Point mutations in a minibinder against a CHAP domain

The target was a CHAP domain-containing protein from Bdellovibrionales, and the sequence used here may be only one domain of it. CHAP domains are common in enzymes that cut bacterial cell walls.

Target sequence: MEKFNTLLGVNAQASAYSNGSAQYVSTETHFINDIATGLKWQCVEYVRRWLCQTKNISFASVNYAYEIWEQVDHCYHLKTKTPQPFYNYNNASSTAPLVGDLLVYAKSFLQTGHVAVLVEVNLKKKWVRLAEQNYQNQMWPANYSRQVNVSVTKKNNQPIYSIEDEHLLGWKSLT

The binder was a minibinder of 70 residues.

Starting design: NVEEEHDEFAEEVVDFVQKNQSLLSAEQLEAFSEVYREFKENEDPEEQERLLEELKELYQEMKETVEEKQ

Backbone model:
Amino acid sequence: MEKFNTLLGVNAQASAYSNGSAQYVSTETHFINDIATGLKWQCVEYVRRWLCQTKNISFASVNYAYEIWEQVDHCYHLKTKTPQPFYNYNNASSTAPLVGDLLVYAKSFLQTGHVAVLVEVNLKKKWVRLAEQNYQNQMWPANYSRQVNVSVTKKNNQPIYSIEDEHLLGWKSLT
Amino acid sequence: NVEEEHDEFAEEVVDFVQKNQSLLSAEQLEAFSEVYREFKENEDPEEQERLLEELKELYQEMKETVEEKQ
């Protein structure tokens, strides 16, 4: 594991930093342009900052990452505060995951859940790539934290997409 | 010593990036991150010095970008 504050990697305008250990909770809130993104360097802080930087949106505070699934049903625009729906698609869904979707993990993930953002999707080669903080706290291999396989099956003549990752509830999407 | 100075430089740049990230382009940030990864992973002192000089150049460019936008 890299020590707290070590740069792990960058995707788009969002740099990821080591939290030191999975269980560490700092008291330091990170800000971009006076907008609070969360505690350094929790997984929720990263995905909120990624959305702030790339889409000019944010979402309401949660206590734990797994709560994003049930408690967050809107994003809002940073300037206008205009809300827009944030839809859940259970893993093994006929709706394909898209770049910018949040992967939300159940409470069984270290009793806190976890959240990552999808930064690349290749359904022909059957993988996705994630950007995230507080996952193993190691240097990234590239401009993504990890690559995860996707399986595509057929049900009632429709493709069904499953991201092969433990504890994953599904993906949260703007569309 | 030299190793401590390299670590202090890297920490300075990380702090700068944390504070100014919204003013920097994705291309600048990704370029820095790639060279930083190579610097952290490389065990050859000559390559480490070359990569450190490249990091210093990228840092200077980022400082200029932030100054132009303020």

Both the structures and the changes in binding described here were computed; none was measured in a laboratory.

The starting design met the target through its first two helices and the loop between them. On helix 1, the binder's V14 lay against the target's Y17, and Q18 sat beside Y17 and W41 while hydrogen-bonding to N5. Near the end of that helix, Q21 hydrogen-bonded to S15, R49 and Q53, and S22 did so to N33. In the loop, L24 offered a backbone hydrogen bond to Q13. Helix 2 supplied mostly nonpolar contacts: A26 against A12, L29 against V10 and Q13, F32 against L7, and Y36 against L7 and M139. R37 rested along M139 and P141. Two salt bridges, E11 with K3 and K40 with E2, lay at the edges. This design was the first baseline.

For the D7→E+L29→M mutant, predicted affinity for the target rose relative to the baseline. Binder residue 7, on helix 1, had no steady contact with the target before or after. On helix 2, M29 covered the same V10 and Q13 that L29 had covered, and S22 gained a backbone hydrogen bond to Q53. These contacts don't show which mutation helped, or whether both did. The double mutant became the new baseline.

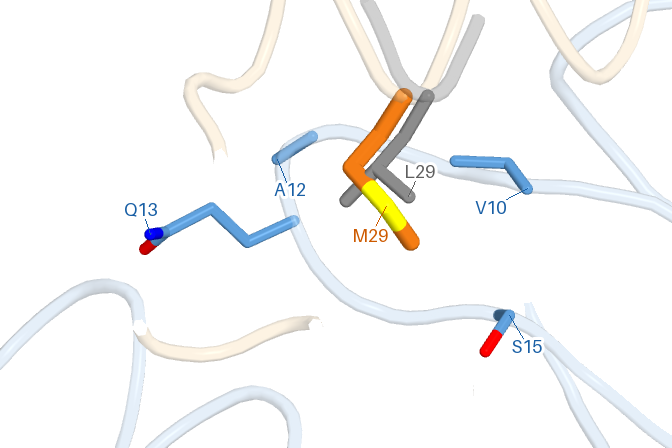
Close-up of L29→M, with the old side chain in gray, the new one in orange, and the target's V10, A12, Q13 and S15 in blue. Only one of the repeated predictions is pictured each time, with dashes for its possible hydrogen bonds; only those that persist from model to model count as bonds in the text.

When V17→K was introduced into the baseline, predicted binding to the target was weakened severely. V17, on helix 1, had only grazed the target's S15 and Y17. With lysine there, the model gave no placement reliable enough to read contacts from. One plausible reason is that a long, charged side chain suited this spot beside Y17 less well than a small nonpolar one. The baseline was kept.

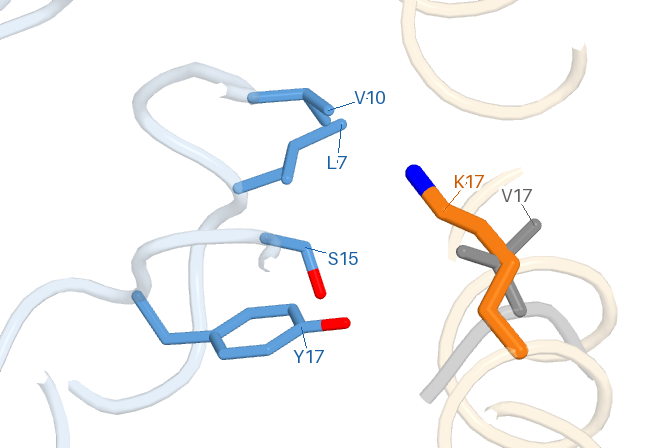
Close-up of V17→K, laid onto the earlier design's pose, with the target's L7, V10, S15 and Y17.

With M29→Q+F32→L, binding was predicted to weaken. Both residues sit on helix 2. Q29 still touched V10 and Q13, but L32 only brushed L7, where F32 had rested firmly. Hydrogen bonds from Q21 and S22 to Q53 also disappeared, although E11 regained its salt bridge with K3. The smaller, non-aromatic side chain at 32 probably covered L7 less well, but the pair can't be separated. The baseline stayed as it was.

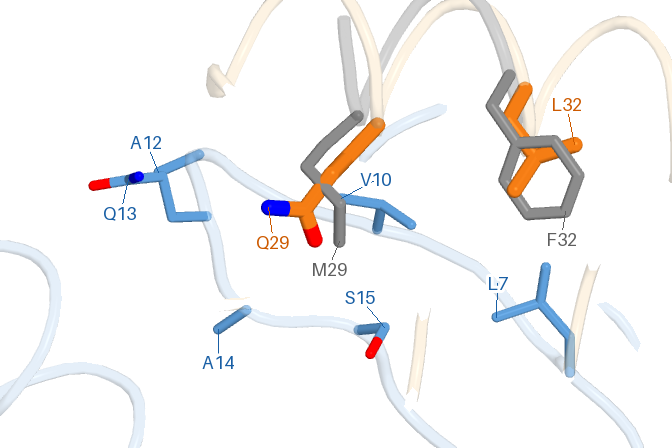
Close-up of M29→Q and F32→L, with the target's L7, V10, A12, Q13, A14 and S15.

When S33→A was introduced into the baseline, predicted binding to the target held about steady. S33, on helix 2, had touched V10 and hydrogen-bonded through its side chain to V10's backbone. Alanine lost that bond but kept the contact with V10. The hydrogen bond was apparently worth little overall, perhaps because this small nonpolar residue still suited its nonpolar neighbor. The mutation was not carried forward.

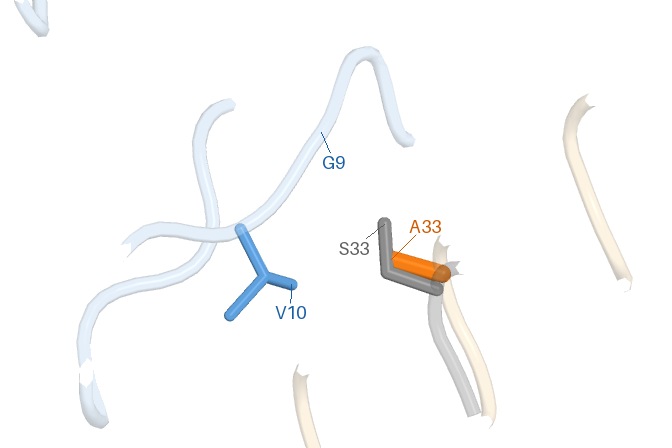
Close-up of S33→A, with the target's G9 and V10.

The prediction was that S22→F+E30→D would weaken binding, and by a large margin. At the end of helix 1, S22 had hydrogen-bonded to N33 through its side chain and to Q53 through its backbone. F22 lost both bonds and simply lay against N33. On helix 2, E30 had reached the backbone of A12, while the shorter D30 only skimmed V10. Y36 gained T6, and R37 lost P141. Phenylalanine is bulky and its side chain cannot hydrogen-bond, which may have hurt, but the two mutations were not tested apart. The baseline was unchanged.

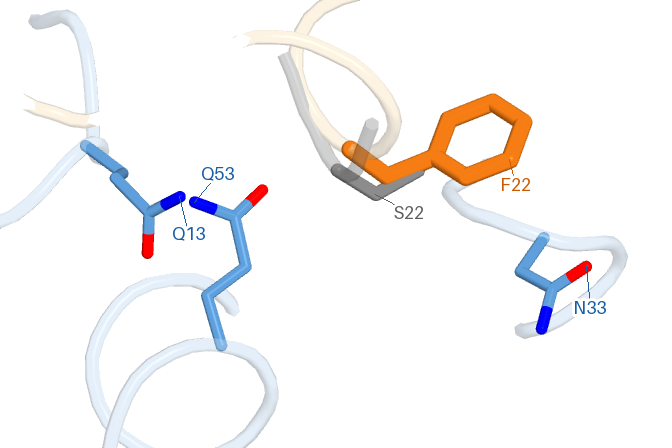
Close-up of S22→F, with the target's Q13, N33 and Q53.

L24→F+M29→F left the binder a far weaker one, by prediction. In the loop, F24 kept the backbone hydrogen bond to Q13, as a backbone bond can when only the side chain changes. On helix 2, F29 still covered V10 and Q13 and added S15. Meanwhile, the hydrogen bonds from Q21 and S22 to Q53 were lost. The bulk of the two aromatic rings may have disturbed that neighboring network, though neither mutation can be singled out. The baseline remained in place.

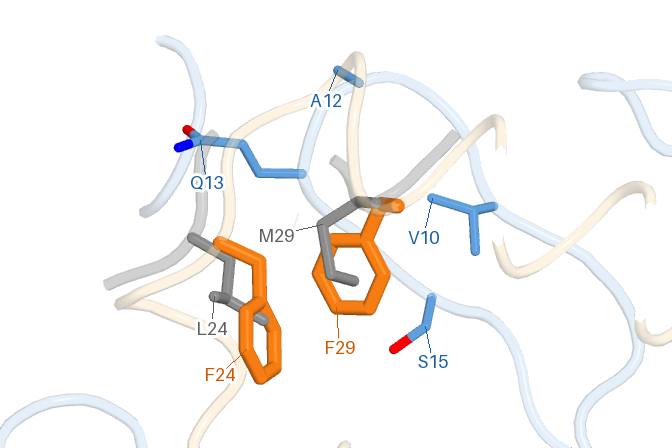
Close-up of L24→F and M29→F, with the target's V10, A12, Q13 and S15.

For the S22→A mutant, predicted affinity for the target fell relative to the baseline. Alanine at the end of helix 1 could not replace the side-chain hydrogen bond to N33. The backbone bond to Q53 vanished too, as did the one from Q21 to Q53, leaving A22 in only light contact with Q13, I32, N33 and Q53. The loss of polar contacts is the likely reason. S22 stayed in the baseline.

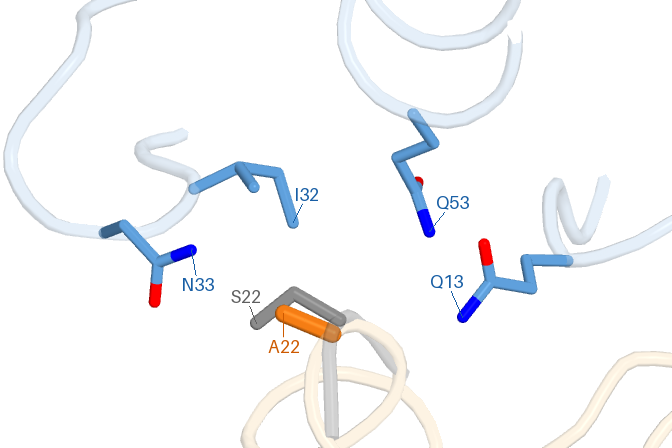
Close-up of S22→A, with the target's Q13, I32, N33 and Q53.

When M29→F+S33→E was introduced into the baseline, predicted binding to the target was greatly weakened. Both positions are on helix 2, where M29 covered V10 and Q13 and S33 met V10. The model could not place this mutant reliably, so there are no new contacts to compare. A charged glutamate facing nonpolar V10 is a reasonable suspect, but the larger F29 changed at the same time. Neither mutation was kept.

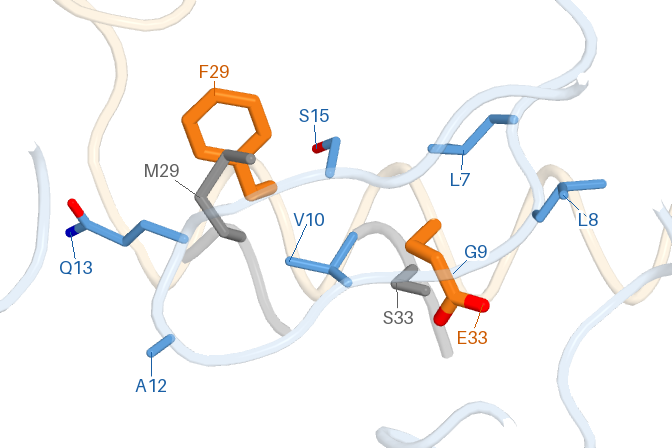
Close-up of M29→F and S33→E, with the target's L7, L8, G9, V10, A12, Q13 and S15.

With A26→V+R37→M, binding was predicted to weaken heavily. At the start of helix 2, V26 still touched A12, as A26 had. Farther along, R37 had lain across M139, P141 and A142; M37 kept M139, picked up W140 and lost the other two. The hydrogen bonds from Q21 and S22 to Q53 were also gone. Methionine carries no charge and cannot stand in for arginine's polar end, but the contacts don't settle how much each mutation cost. The baseline held.

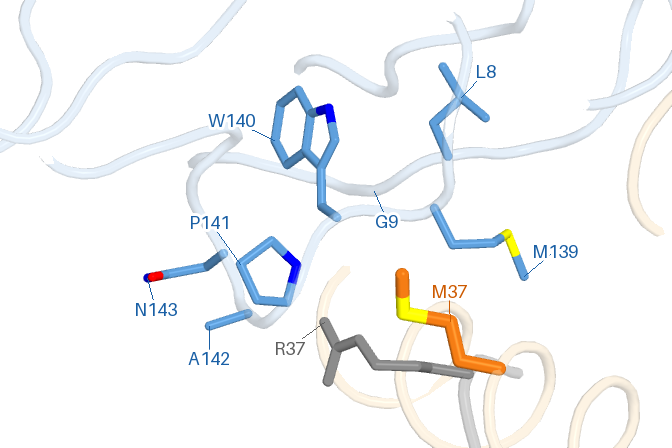
Close-up of R37→M, with the target's L8, G9, M139, W140, P141, A142 and N143.

When Q21→E was introduced into the baseline, predicted binding to the target improved. Near the end of helix 1, Q21 had hydrogen-bonded to S15, R49 and Q53. E21 kept side-chain bonds to S15 and Q53, added one to S15's backbone, and formed a salt bridge with R49. The backbones of E21 and S22 each gained a hydrogen bond to Q13. The simplest explanation is charge: a negative glutamate suits a positive arginine better than a neutral glutamine does. With E21 added to E7 and M29, this mutant became the new baseline.

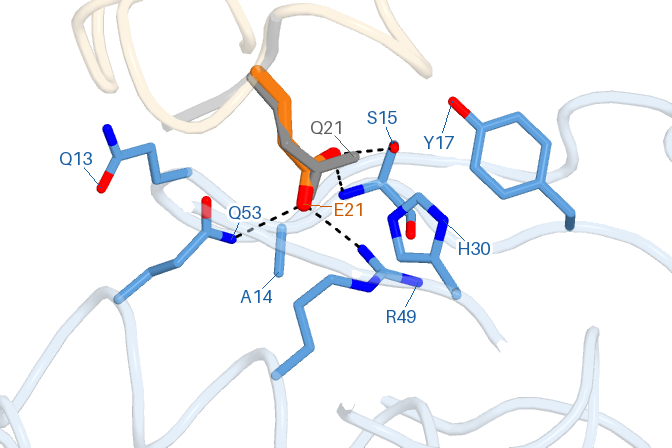
Close-up of Q21→E, with the target's Q13, A14, S15, Y17, H30, R49 and Q53.

The prediction was that Q18→I+E41→N would weaken binding. On helix 1, Q18 had hydrogen-bonded to N5 and K40 while lying against Y17 and W41. I18 kept the contacts with Y17 and W41 and touched N5, but it could form neither hydrogen bond. Residue 41, on helix 2, had no steady contact with the target either way. E11 regained its salt bridge with K3, and V14 met Y17, yet these gains did not make up the difference. The baseline was retained.

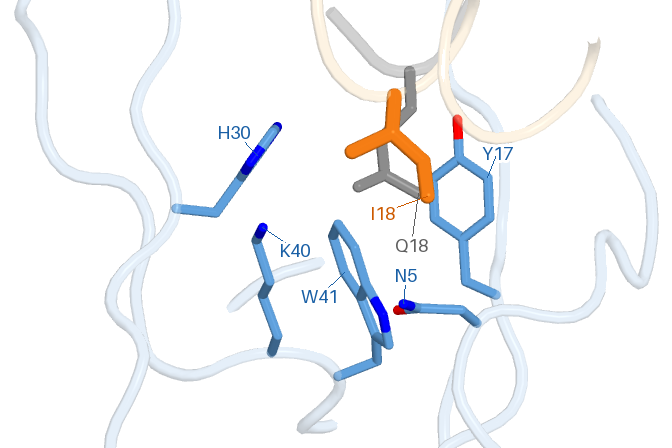
Close-up of Q18→I, with the target's N5, Y17, H30, K40 and W41.

S22→A, now tested beside E21, left the binder about as good as the baseline, by prediction. The hydrogen bond to N33 was lost again, along with the backbone bond to Q53, but this time A22 kept its backbone bond to Q13. The stronger set of contacts at E21 may have made the serine side chain less important than it was before. The baseline kept S22.

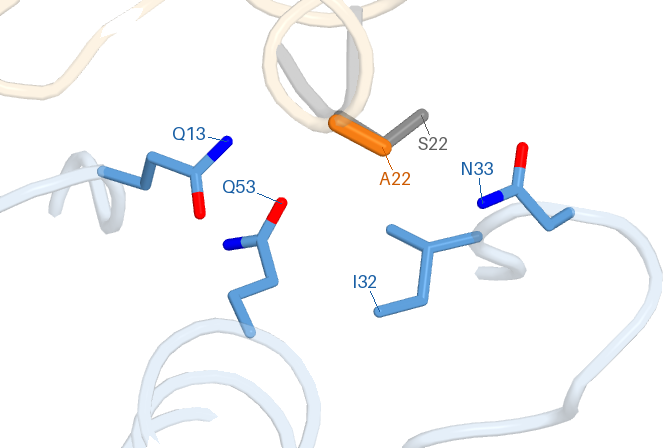
Close-up of S22→A, with the target's Q13, I32, N33 and Q53.

For the S22→G mutant, predicted affinity for the target stayed about level with the baseline. Glycine has no side chain to offer N33, but its backbone still hydrogen-bonded to Q13, just as alanine's had. That again suggests the serine side chain added little once E21 was present. S22 was left in place.

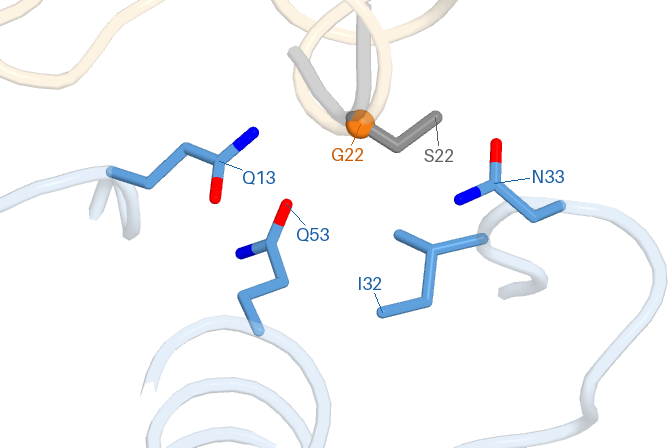
Close-up of S22→G, with the target's Q13, I32, N33 and Q53.

When M29→L was introduced into the baseline, predicted binding to the target was left essentially unchanged. L29 covered V10 and Q13 on helix 2, as M29 had. Around it, V14 moved from L7 to Y17, K40 formed a salt bridge with E2, and E21 lost its contact with Q53's side but not its hydrogen bonds. Both side chains are nonpolar and similar in size, which probably explains the match. The baseline kept M29.

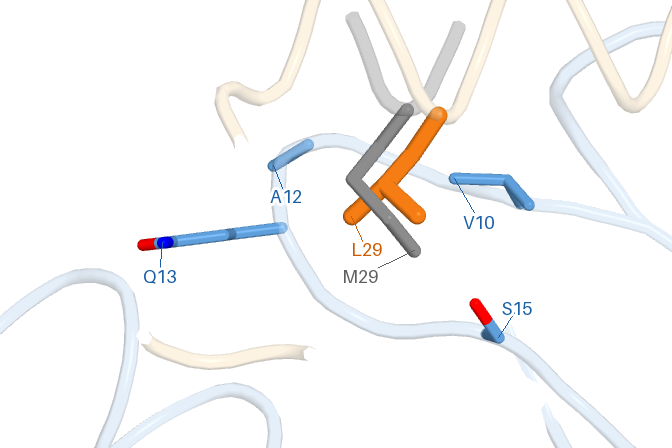
Close-up of M29→L, with the target's V10, A12, Q13 and S15.

With S22→G+M29→L, binding was predicted to weaken, although each mutation alone had been level. L29 still covered V10 and Q13, but G22 made only light contact and lost its backbone bond to Q13. E21 lost its own backbone bond to Q13 and its hydrogen bond to Q53. The two changes seem to have been tolerable singly but not together, perhaps because the polar contacts around E21 loosened. The baseline stood.

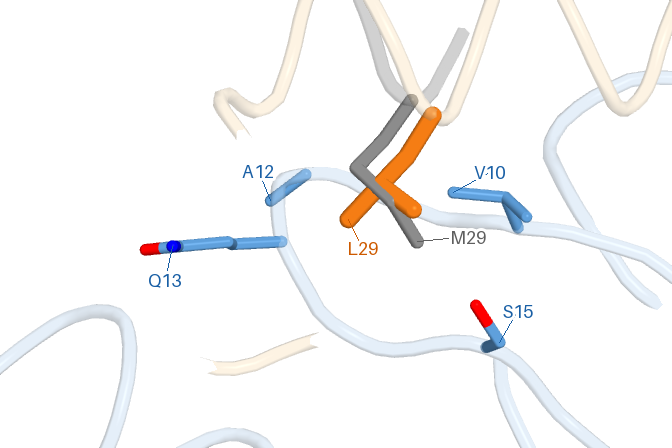
Close-up of M29→L from the S22→G+M29→L mutant, with the target's V10, A12, Q13 and S15.

When Q18→I was introduced into the baseline by itself, predicted binding to the target declined. I18 still lay against Y17 and W41, but the hydrogen bonds to N5 and K40 were gone, and M29 lost its contact with Q13. Isoleucine could supply the nonpolar contact but not the polar one, which is the likely cost. Q18 remained in the baseline.

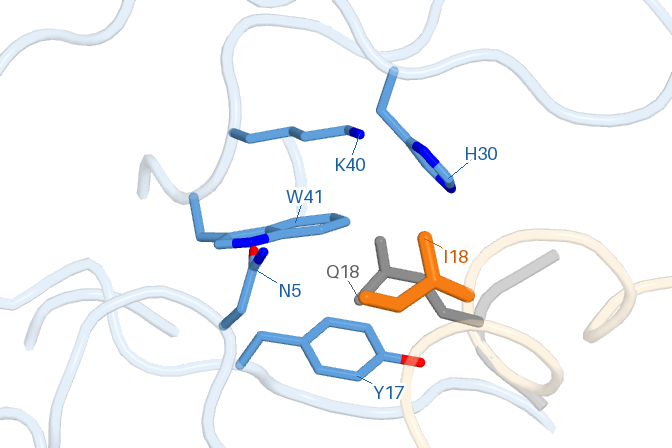
Close-up of Q18→I tested alone, with the target's N5, Y17, H30, K40 and W41.

The prediction was that E21→L would weaken binding severely. Leucine kept only a contact with R49. It lost the salt bridge to R49, the hydrogen bonds to S15 and Q53, and the backbone bond to Q13. Q18 also lost its bond to N5, and S22 its backbone bond to Q13. A nonpolar side chain cannot satisfy the charged and polar residues gathered here. E21 was kept.

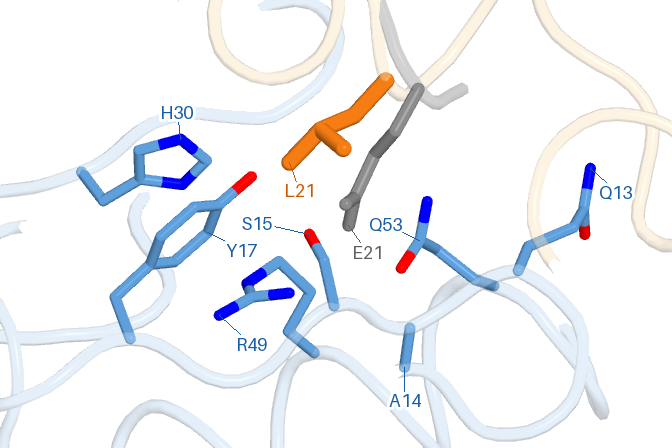
Close-up of E21→L, with the target's Q13, A14, S15, Y17, H30, R49 and Q53.

Q18→I+S22→G left the binder a weaker one, by prediction. I18 touched N5, Y17 and W41 without hydrogen bonds, and G22 made only light contact. R37 also lost its contact and hydrogen bond to A142. Since S22→G alone had been level and Q18→I alone had been weaker, the isoleucine probably accounts for much of the loss. The baseline did not change.

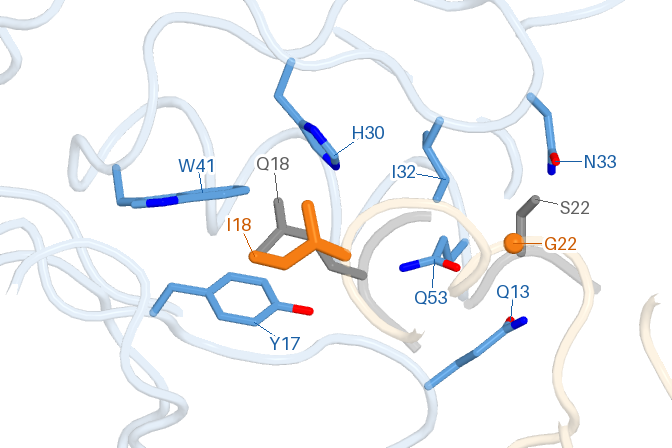
Close-up of Q18→I and S22→G, with the target's Q13, Y17, H30, I32, N33, W41 and Q53.

The best design overall was therefore the starting one with D7→E, L29→M and Q21→E. It was predicted to bind far more strongly than the starting design.

Final design: NVEEEHEEFAEEVVDFVQKNESLLSAEQMEAFSEVYREFKENEDPEEQERLLEELKELYQEMKETVEEKQ

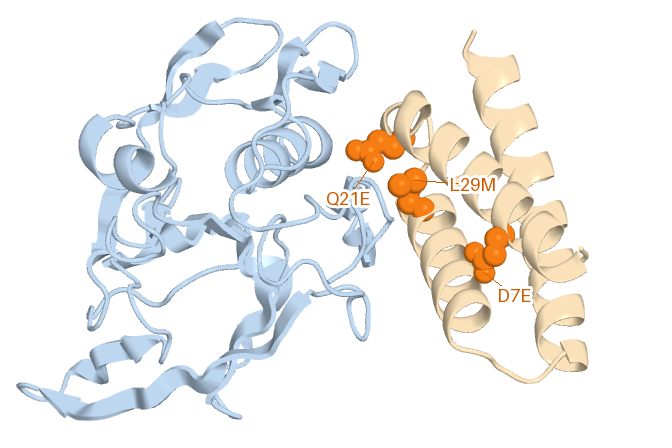
The whole final complex, with the target in pale blue, the binder in pale orange, and the side chains that differ from the start as orange spheres.

Taken together, the predictions favor a binder that treats this target as two neighboring surfaces. The polar one is met by the end of helix 1. Position 21 should carry a negative side chain, glutamate, to pair with R49 and hydrogen-bond with S15 and Q53; glutamine was weaker there, and leucine much weaker. Position 18 should carry glutamine, which can lie against Y17 and W41 while bonding to N5 and K40; isoleucine was weaker every time it was tried. Position 22 favors something small. Serine is the safe choice, since alanine and glycine were level only with E21 present, and glycine failed alongside L29. At position 17, lysine is best avoided.

The nonpolar surface is met by helix 2. Position 29 favors a flexible, medium-sized nonpolar side chain, methionine or leucine, over V10 and Q13. Phenylalanine and glutamine appeared there only in weaker double mutants, so the case against them is suggestive, not proven. Position 33 should stay small, as serine or alanine; glutamate is a doubtful choice, though it too was tested only in a pair. The evidence for keeping F32 on L7, R37 along M139 to A142, and A26 on A12 also rests on double mutants. Finally, the edge salt bridge between E11 and K3 appeared in several weaker mutants, so the predictions give no reason to pursue it at the expense of the contacts around Q18 and E21.